Researcher: The target is an NfeD-like C-terminal domain-containing protein, possibly just one domain of it. The site is mostly beta strand, with adjoining loops and a little helix.

The target sequence is: MAADVIGKYARVTAAITPGHLGEVVIEVRFGTERFLARAADGESTIPKHAQVLVVNSLGGRTVEVVPVK

The starting binder, a nanobody, is: QVQLVESGGGVVQPGRSLRLSCAASGFIFNVLMIGWYRQAPGKQRELVARILLIINLINYADSVKGRFTISRDNSKNTMYLQMNSLKPEDTAVYYCAALVLQSVNSARLHWGQGTQVTVSS

Backbone model:
């Protein structure tokens, strides 16, 4: 289900900007899966290659993320 | 083991208030997020309110802004959802949730059992 990805770490593959979904990849059992992503604060830009934590699933293979180091 | 127990649900008339509580127990280190979700019949579970501890941010769903307030009492490992001006559209099972760091680069979302809130005349 959608909640299965919350708590997973992901890598940004297309930058996330306010008002525009980016893309992350999440490692799963047989490789990686791509998800559309927005910043959880609604205001941050998160660049390509950043590592993020998935903190919510919005359905439609779209997640909310926060940056991590 | 983390356990979350909700309380405070019930049947109320529109315009009234309820306060939900979520007591956490077990040995919990590095809580990253706490929050409330809800699921109405025939709908997907949706975020209602959360505290993103990792970035010190509180978020509310647009549909509840100004009416609901999330809070916590760190001394009692309890969080609350104050729900004012309740509407029939708020009818749902409400779940508390905690995202807890589990191991290196791994976090796990824990759920309570849920408490029913019904708003009808």

How do they meet?

Modeller: Every structure and binding effect here is predicted by computation, not measured. Numbering runs sequentially along each chain rather than by an antibody scheme. In the binder's CDR2, Arg50 forms a salt bridge with target Glu64, while Leu52, Ile54 and Leu57 rest against target Val55, Val66 and Asp41, respectively. CDR3 covers target Ile6, Gly7 and Tyr9, with a backbone hydrogen bond from binder Ala107 to Gly7. Framework Tyr37 hydrogen-bonds to target Asn56.

Researcher: Binder Leu57 lies against target Asp41, and Leu99 in CDR3 against target Gly7. Does Leu57Lys/Leu99Phe reduce affinity?

Modeller: Yes, predicted affinity decreases, so the starting design stays the parent sequence, the best so far on which each candidate is built. No reliable binding arrangement emerges. Lysine could in principle pair with Asp41, while phenylalanine may crowd Gly7, but their effects cannot be separated.

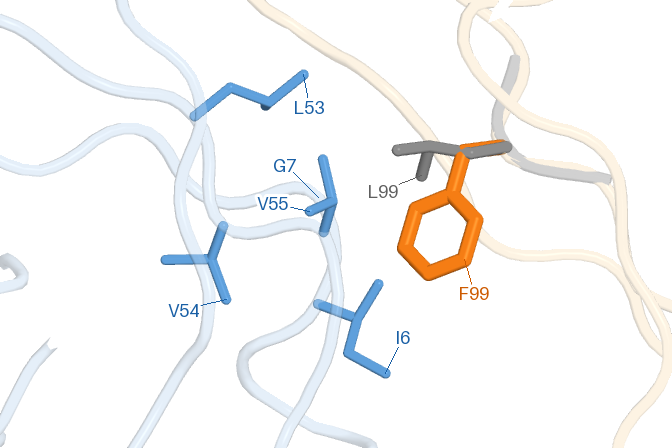
Leu99Phe is overlaid on the parent's pose near target Ile6, Gly7 and Leu53, with the old side chain gray, the new one orange and target residues blue. Only one of the repeated predictions is pictured each time, with dashes for its possible hydrogen bonds; some don't hold up in repeat predictions, and the text doesn't count them.

Researcher: Suppose I introduce Leu99Glu alone at that Gly7 contact. What happens to binding?

Modeller: Predicted binding decreases sharply, and the new contacts are uncertain. Burying a carboxylate against glycine and its nonpolar neighbours probably strips away water without supplying a charged partner.

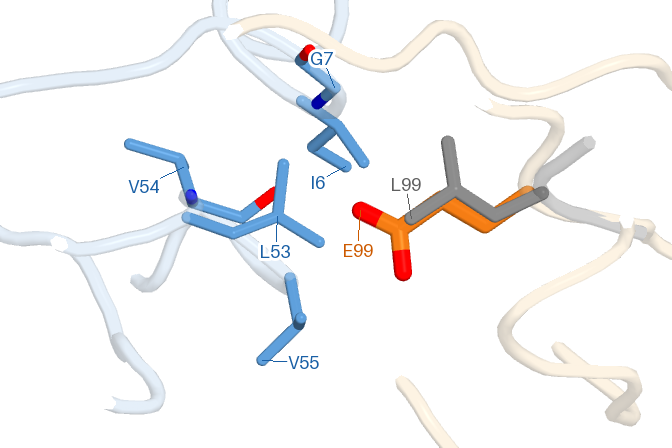
Leu99Glu is overlaid on the parent's pose beside target Gly7, Leu53 and Val55.

Researcher: Besides its salt bridge, binder Arg50 hydrogen-bonds to the backbone of target Ala40. Ile54 meets target Val66, and Asn105 in CDR3 meets target Tyr9. Where does Arg50Tyr/Ile54Ser/Asn105Asp land relative to the parent sequence?

Modeller: Below it in the predictions, with no dependable placement. Tyrosine cannot keep the salt bridge, serine offers less nonpolar surface, and aspartate adds charge beside a ring. Any of these could contribute.

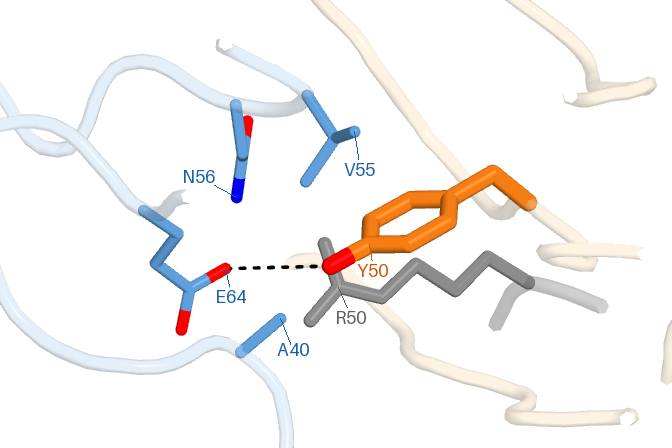
Arg50Tyr is shown with target Ala40, Val55, Asn56 and Glu64.

Researcher: Ile55 in CDR2 grazes target Val66. In CDR3, Ser106 brushes target Gly7 and Tyr9, and Leu109 sits against target Ile6. Is binding enhanced by Ile55Tyr/Ser106Asn/Leu109Trp?

Modeller: No, it is predicted to be diminished. The geometry is unresolved, but all three swaps add bulk, which these positions may not accommodate together.

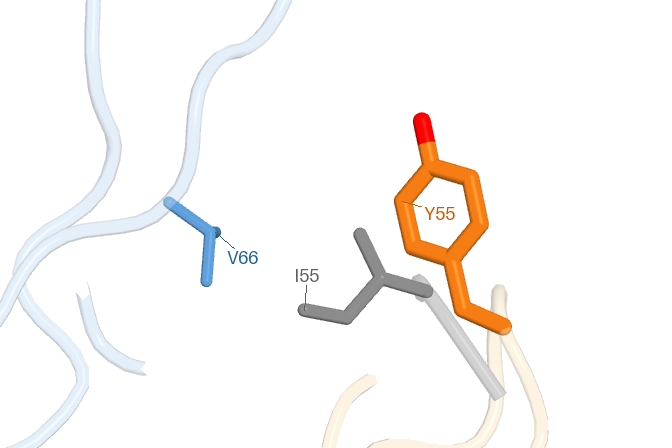
Ile55Tyr is overlaid on the parent's pose next to target Val66.

Researcher: Leu32 in CDR1 just reaches target Leu53, while binder Leu99 and Leu109 cover target Gly7 and Ile6. What happens when the binder carries Leu32Val/Leu99Phe/Leu109Trp?

Modeller: Modelled binding deteriorates greatly, leaving no trustworthy contacts. Two large rings might keep CDR3 from lying close to the target, though the valine could matter too.

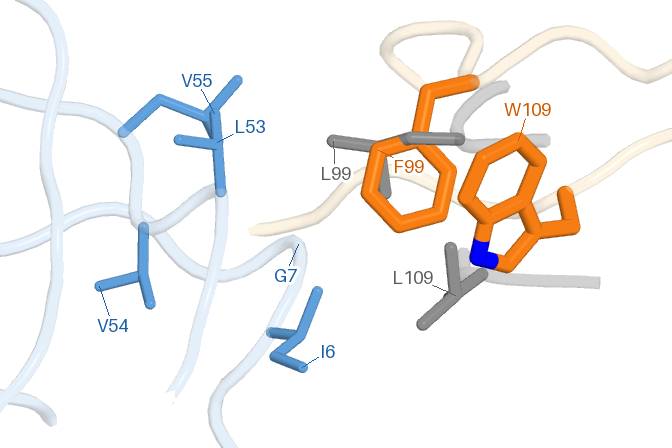
Leu99Phe and Leu109Trp are shown with target Ile6, Gly7 and Leu53.

Researcher: Take binder Leu99 on target Gly7 again, along with Ser106 at the edge of Gly7 and Tyr9. Is Leu99Thr/Ser106Phe likely to gain or lose affinity?

Modeller: It is expected to lose a great deal, and its position on the target is unclear. Threonine is shorter and more polar than leucine and may fill the space poorly. Every candidate replacing Leu99 fares badly, although phenylalanine could share the blame here.

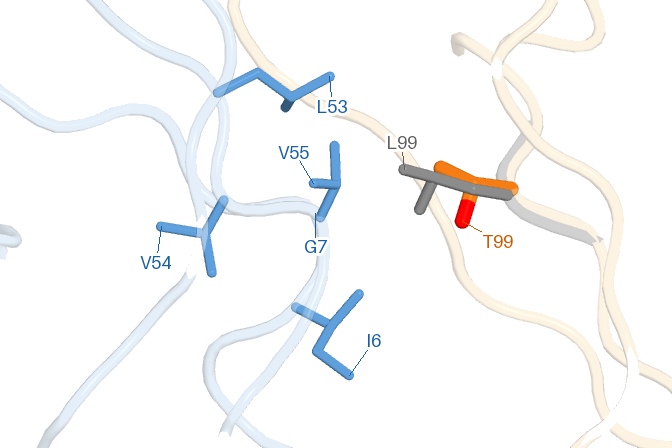
Leu99Thr is overlaid on the parent's pose near target Gly7, Leu53 and Val55.

Researcher: Asn59 in CDR2 skims target Ala40. Leu101 in CDR3 skims target Tyr9, where binder Asn105 rests. Does Asn59Tyr/Leu101Met/Asn105Glu reduce affinity?

Modeller: Yes, computed affinity decreases, with no settled arrangement. The longer, charged glutamate may suit Tyr9 less well than asparagine, but that swap is not isolated.

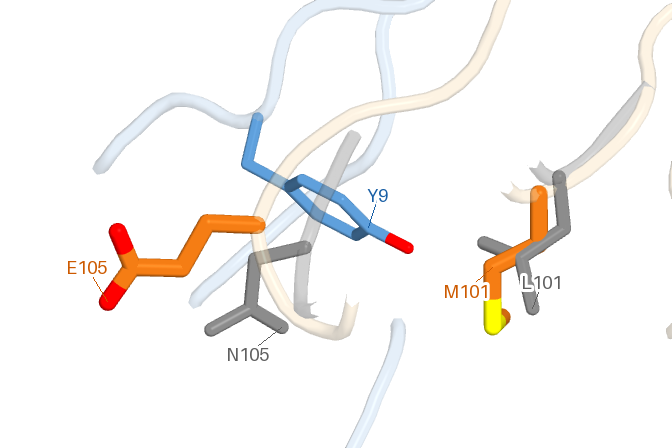
Asn105Glu and Leu101Met are shown beside target Tyr9.

Researcher: In CDR3, Leu101 lightly touches target Tyr9, Ser103 has no lasting contact, and Ser106 brushes target Gly7 and Tyr9. If I introduce Leu101Lys/Ser103Gly/Ser106Asp, what happens to binding?

Modeller: Predicted binding increases, and this becomes the parent sequence. Lys101 and Asp106 keep the same faint contacts, and Gly103 has no steady one, but binder Asn105 gains a hydrogen bond to target Gln51. The new charges and glycine's flexibility may let the loop settle more favorably.

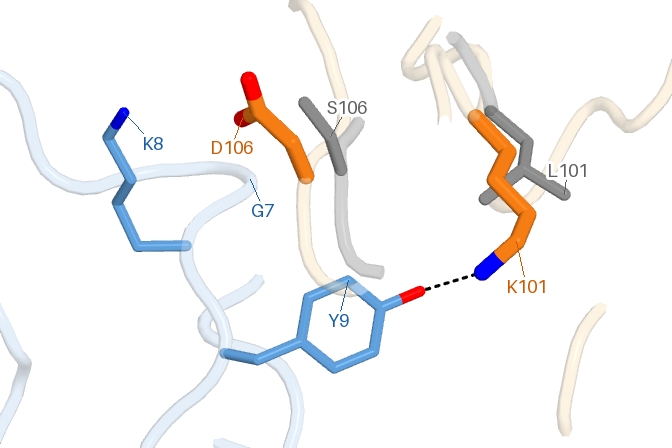
Ser106Asp and Leu101Lys are shown with target Gly7, Lys8 and Tyr9.

Researcher: Phe29 in CDR1 has no steady target contact, and binder Lys101 and Asp106 have only those faint ones. Where does Phe29Ser/Lys101Leu/Asp106Ser land relative to the parent sequence?

Modeller: Below it, as modelled. Ser29 stays off the target, and both restored residues graze Tyr9, with Ser106 no longer reaching Gly7. This fits a benefit from one or both charges, but losing Phe29 could also disturb CDR1's own packing.

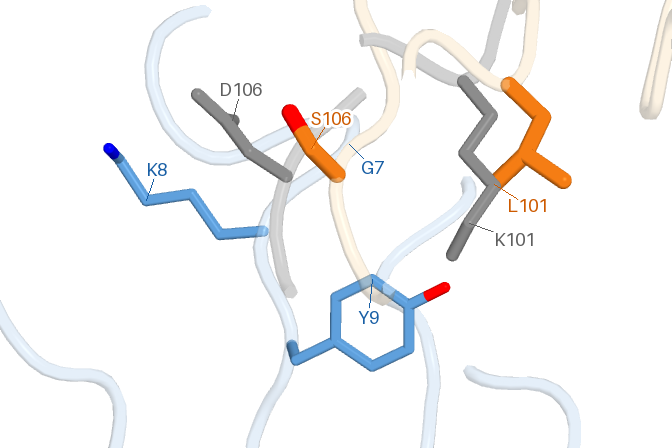
Asp106Ser and Lys101Leu are shown with target Gly7, Lys8 and Tyr9.

Researcher: Binder Leu52 currently nestles against target Val55 and Val66. Is binding enhanced by Leu52Ile?

Modeller: No, predicted binding is essentially unaltered, so Leu52 stays. Isoleucine keeps the Val66 contact but not the one with Val55. A similarly sized hydrophobic side chain apparently serves about as well.

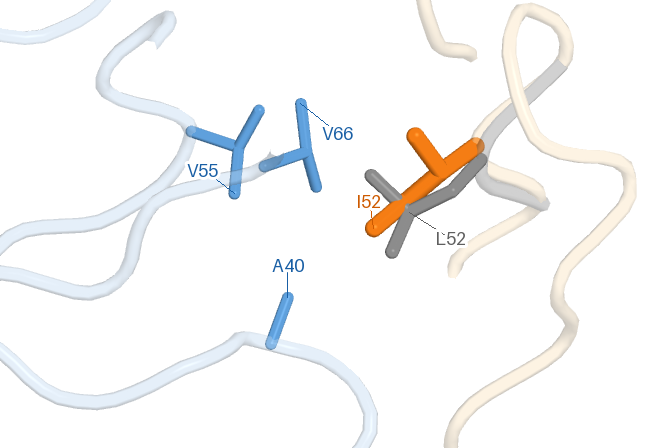
Leu52Ile is shown among target Ala40, Val55 and Val66.

Researcher: Gln102 in CDR3 makes no persistent target contact. What happens when the binder carries Gln102Tyr?

Modeller: Binding is predicted to improve, and Tyr102 joins the parent sequence. It makes no persistent contact either, so the contacts do not explain the gain. An effect on loop shape is possible.

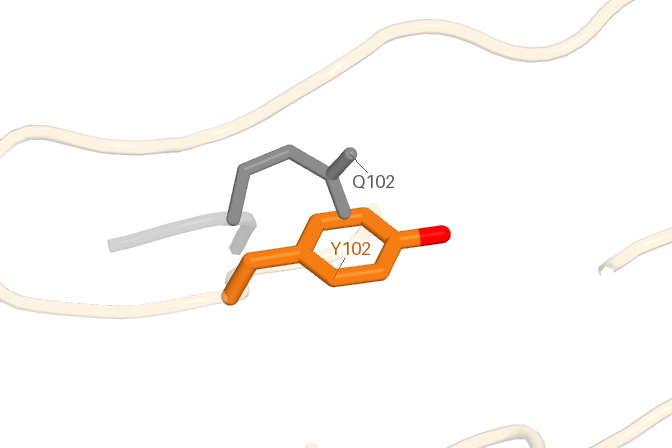
Gln102Tyr is shown with no target residue close enough to draw.

Researcher: Binder Leu57 lies on target Asp41, Lys101 grazes target Tyr9, and Leu109 meets target Ile6. Assess whether Leu57Phe/Lys101Arg/Leu109Ser is likely to gain or lose affinity.

Modeller: A large loss is expected. Phe57 and Arg101 preserve their predecessors' contacts, but Ser109 lets go of Ile6, and binder framework Leu47 loses its packing against target Asn56. Removing the hydrophobic partner of Ile6 is the likeliest cause, though not the only possible one.

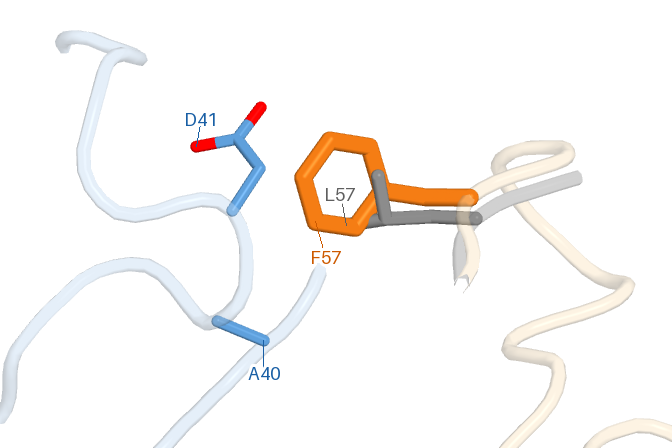
Leu57Phe is shown beside target Ala40 and Asp41.

Researcher: Binder Leu52 now rests on target Val55, while Asn105 meets target Tyr9 and hydrogen-bonds to target Gln51. Does Leu52Tyr/Asn105Gly reduce affinity?

Modeller: Yes, predicted affinity falls steeply, and the binder cannot be placed reliably. Tyrosine may be too large beside Val55, and glycine has no side chain to lay against Tyr9. Either or both could be responsible.

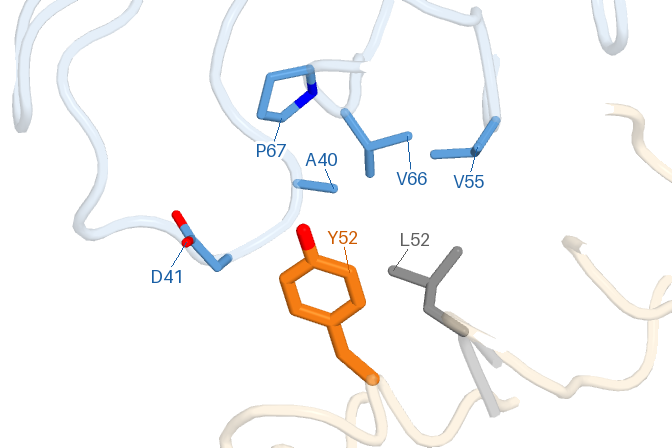
Leu52Tyr is shown with target Ala40, Asp41, Val55 and Val66.

Researcher: Suppose I introduce only Leu109Gly, where the leucine covers target Ile6. What happens to binding?

Modeller: Computed binding decreases greatly, with no clear bound arrangement. This single swap supports the importance of a hydrophobic side chain against Ile6, although glycine may also loosen the loop.

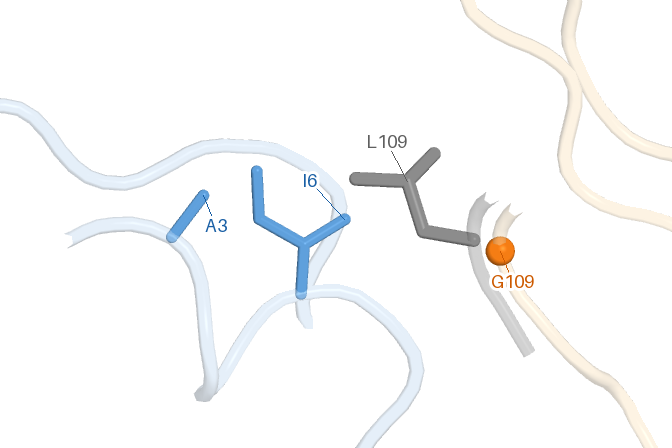
Leu109Gly is overlaid on the parent's pose near target Ala3 and Ile6.

Researcher: The binder's own Leu53, in CDR2, has no stable target contact, while Leu109 has target Ile6. Where does Leu53Asp/Leu109Ile land relative to the parent sequence?

Modeller: Above it in predicted binding, and both swaps are carried forward. Asp53 stays off the target, and Ile109 still covers Ile6. Binder Tyr37 gains packing against target Asn56 as Leu47 loses it, and binder Leu99 no longer rests on target Gly7. Isoleucine may reseat the interface, or aspartate may suit an exposed position. Neither earns the credit alone.

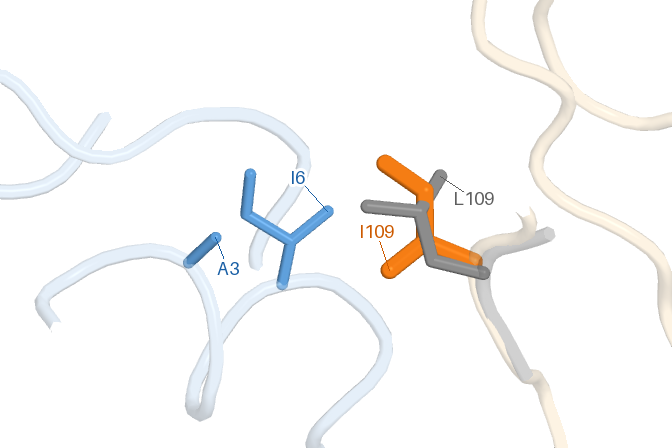
Leu109Ile is shown with target Ala3 and Ile6.

Researcher: Binder Ile55 now sits against target Val66. Is binding enhanced by Ile55Thr?

Modeller: No, modelled binding is diminished, so Ile55 stays. Threonine only grazes Val66, probably because it is smaller and its hydroxyl is a poor match for valine.

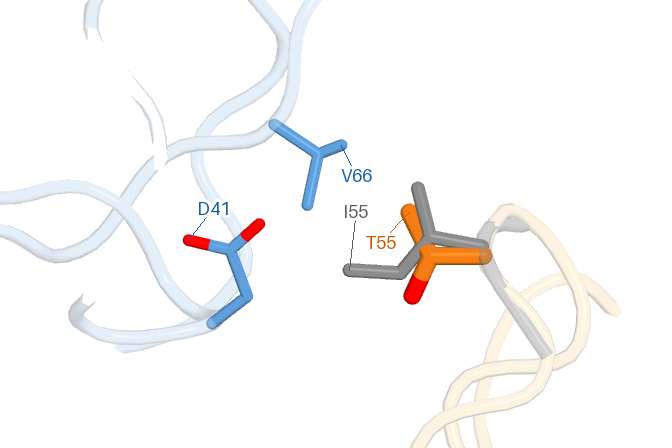
Ile55Thr is shown near target Asp41 and Val66.

Researcher: Which design is best overall?

Modeller: The one carrying Leu53Asp/Leu101Lys/Gln102Tyr/Ser103Gly/Ser106Asp/Leu109Ile. It is predicted to bind far better than the start, with a confidently modelled interface.

Its sequence is: QVQLVESGGGVVQPGRSLRLSCAASGFIFNVLMIGWYRQAPGKQRELVARILDIINLINYADSVKGRFTISRDNSKNTMYLQMNSLKPEDTAVYYCAALVKYGVNDARIHWGQGTQVTVSS

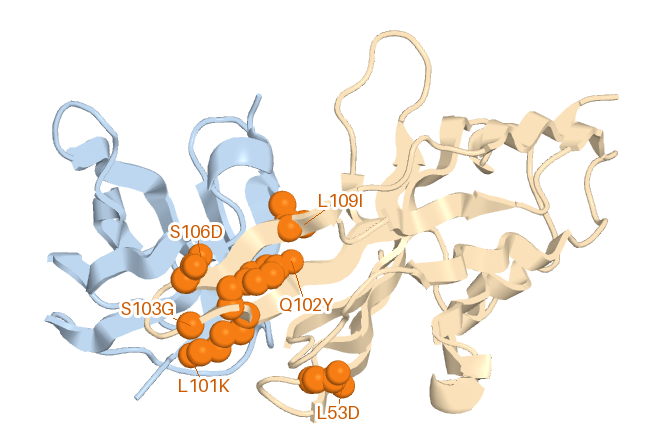
The whole final complex shows the target in pale blue and the binder in pale orange, with side chains that differ from the start as orange spheres.

Researcher: What does this target want from a binder?

Modeller: The predictions favor medium-sized hydrophobic side chains over its nonpolar patches. Target Ile6 takes leucine or isoleucine at binder position 109, and target Leu53 ends up against binder Leu99. Target Val55 is covered by binder Met33 and Leu52, with isoleucine tolerated at 52, and target Val66 by binder Ile54 and Ile55.

Around these, the favored design keeps binder Arg50 bonded to target Glu64 and Ala40, Tyr37 on target Asn56, Leu57 on target Asp41 and Asn105 on target Tyr9, though no single swap establishes their individual worth. The gains come from candidates that change peripheral positions while preserving the core's chemistry.

The clearest things to avoid are a negative charge at binder position 99, removing the side chain at 109, and a smaller polar residue at 55. The predictions also disfavor aromatic rings at 52, 99 and 109, though that evidence comes only from combined swaps.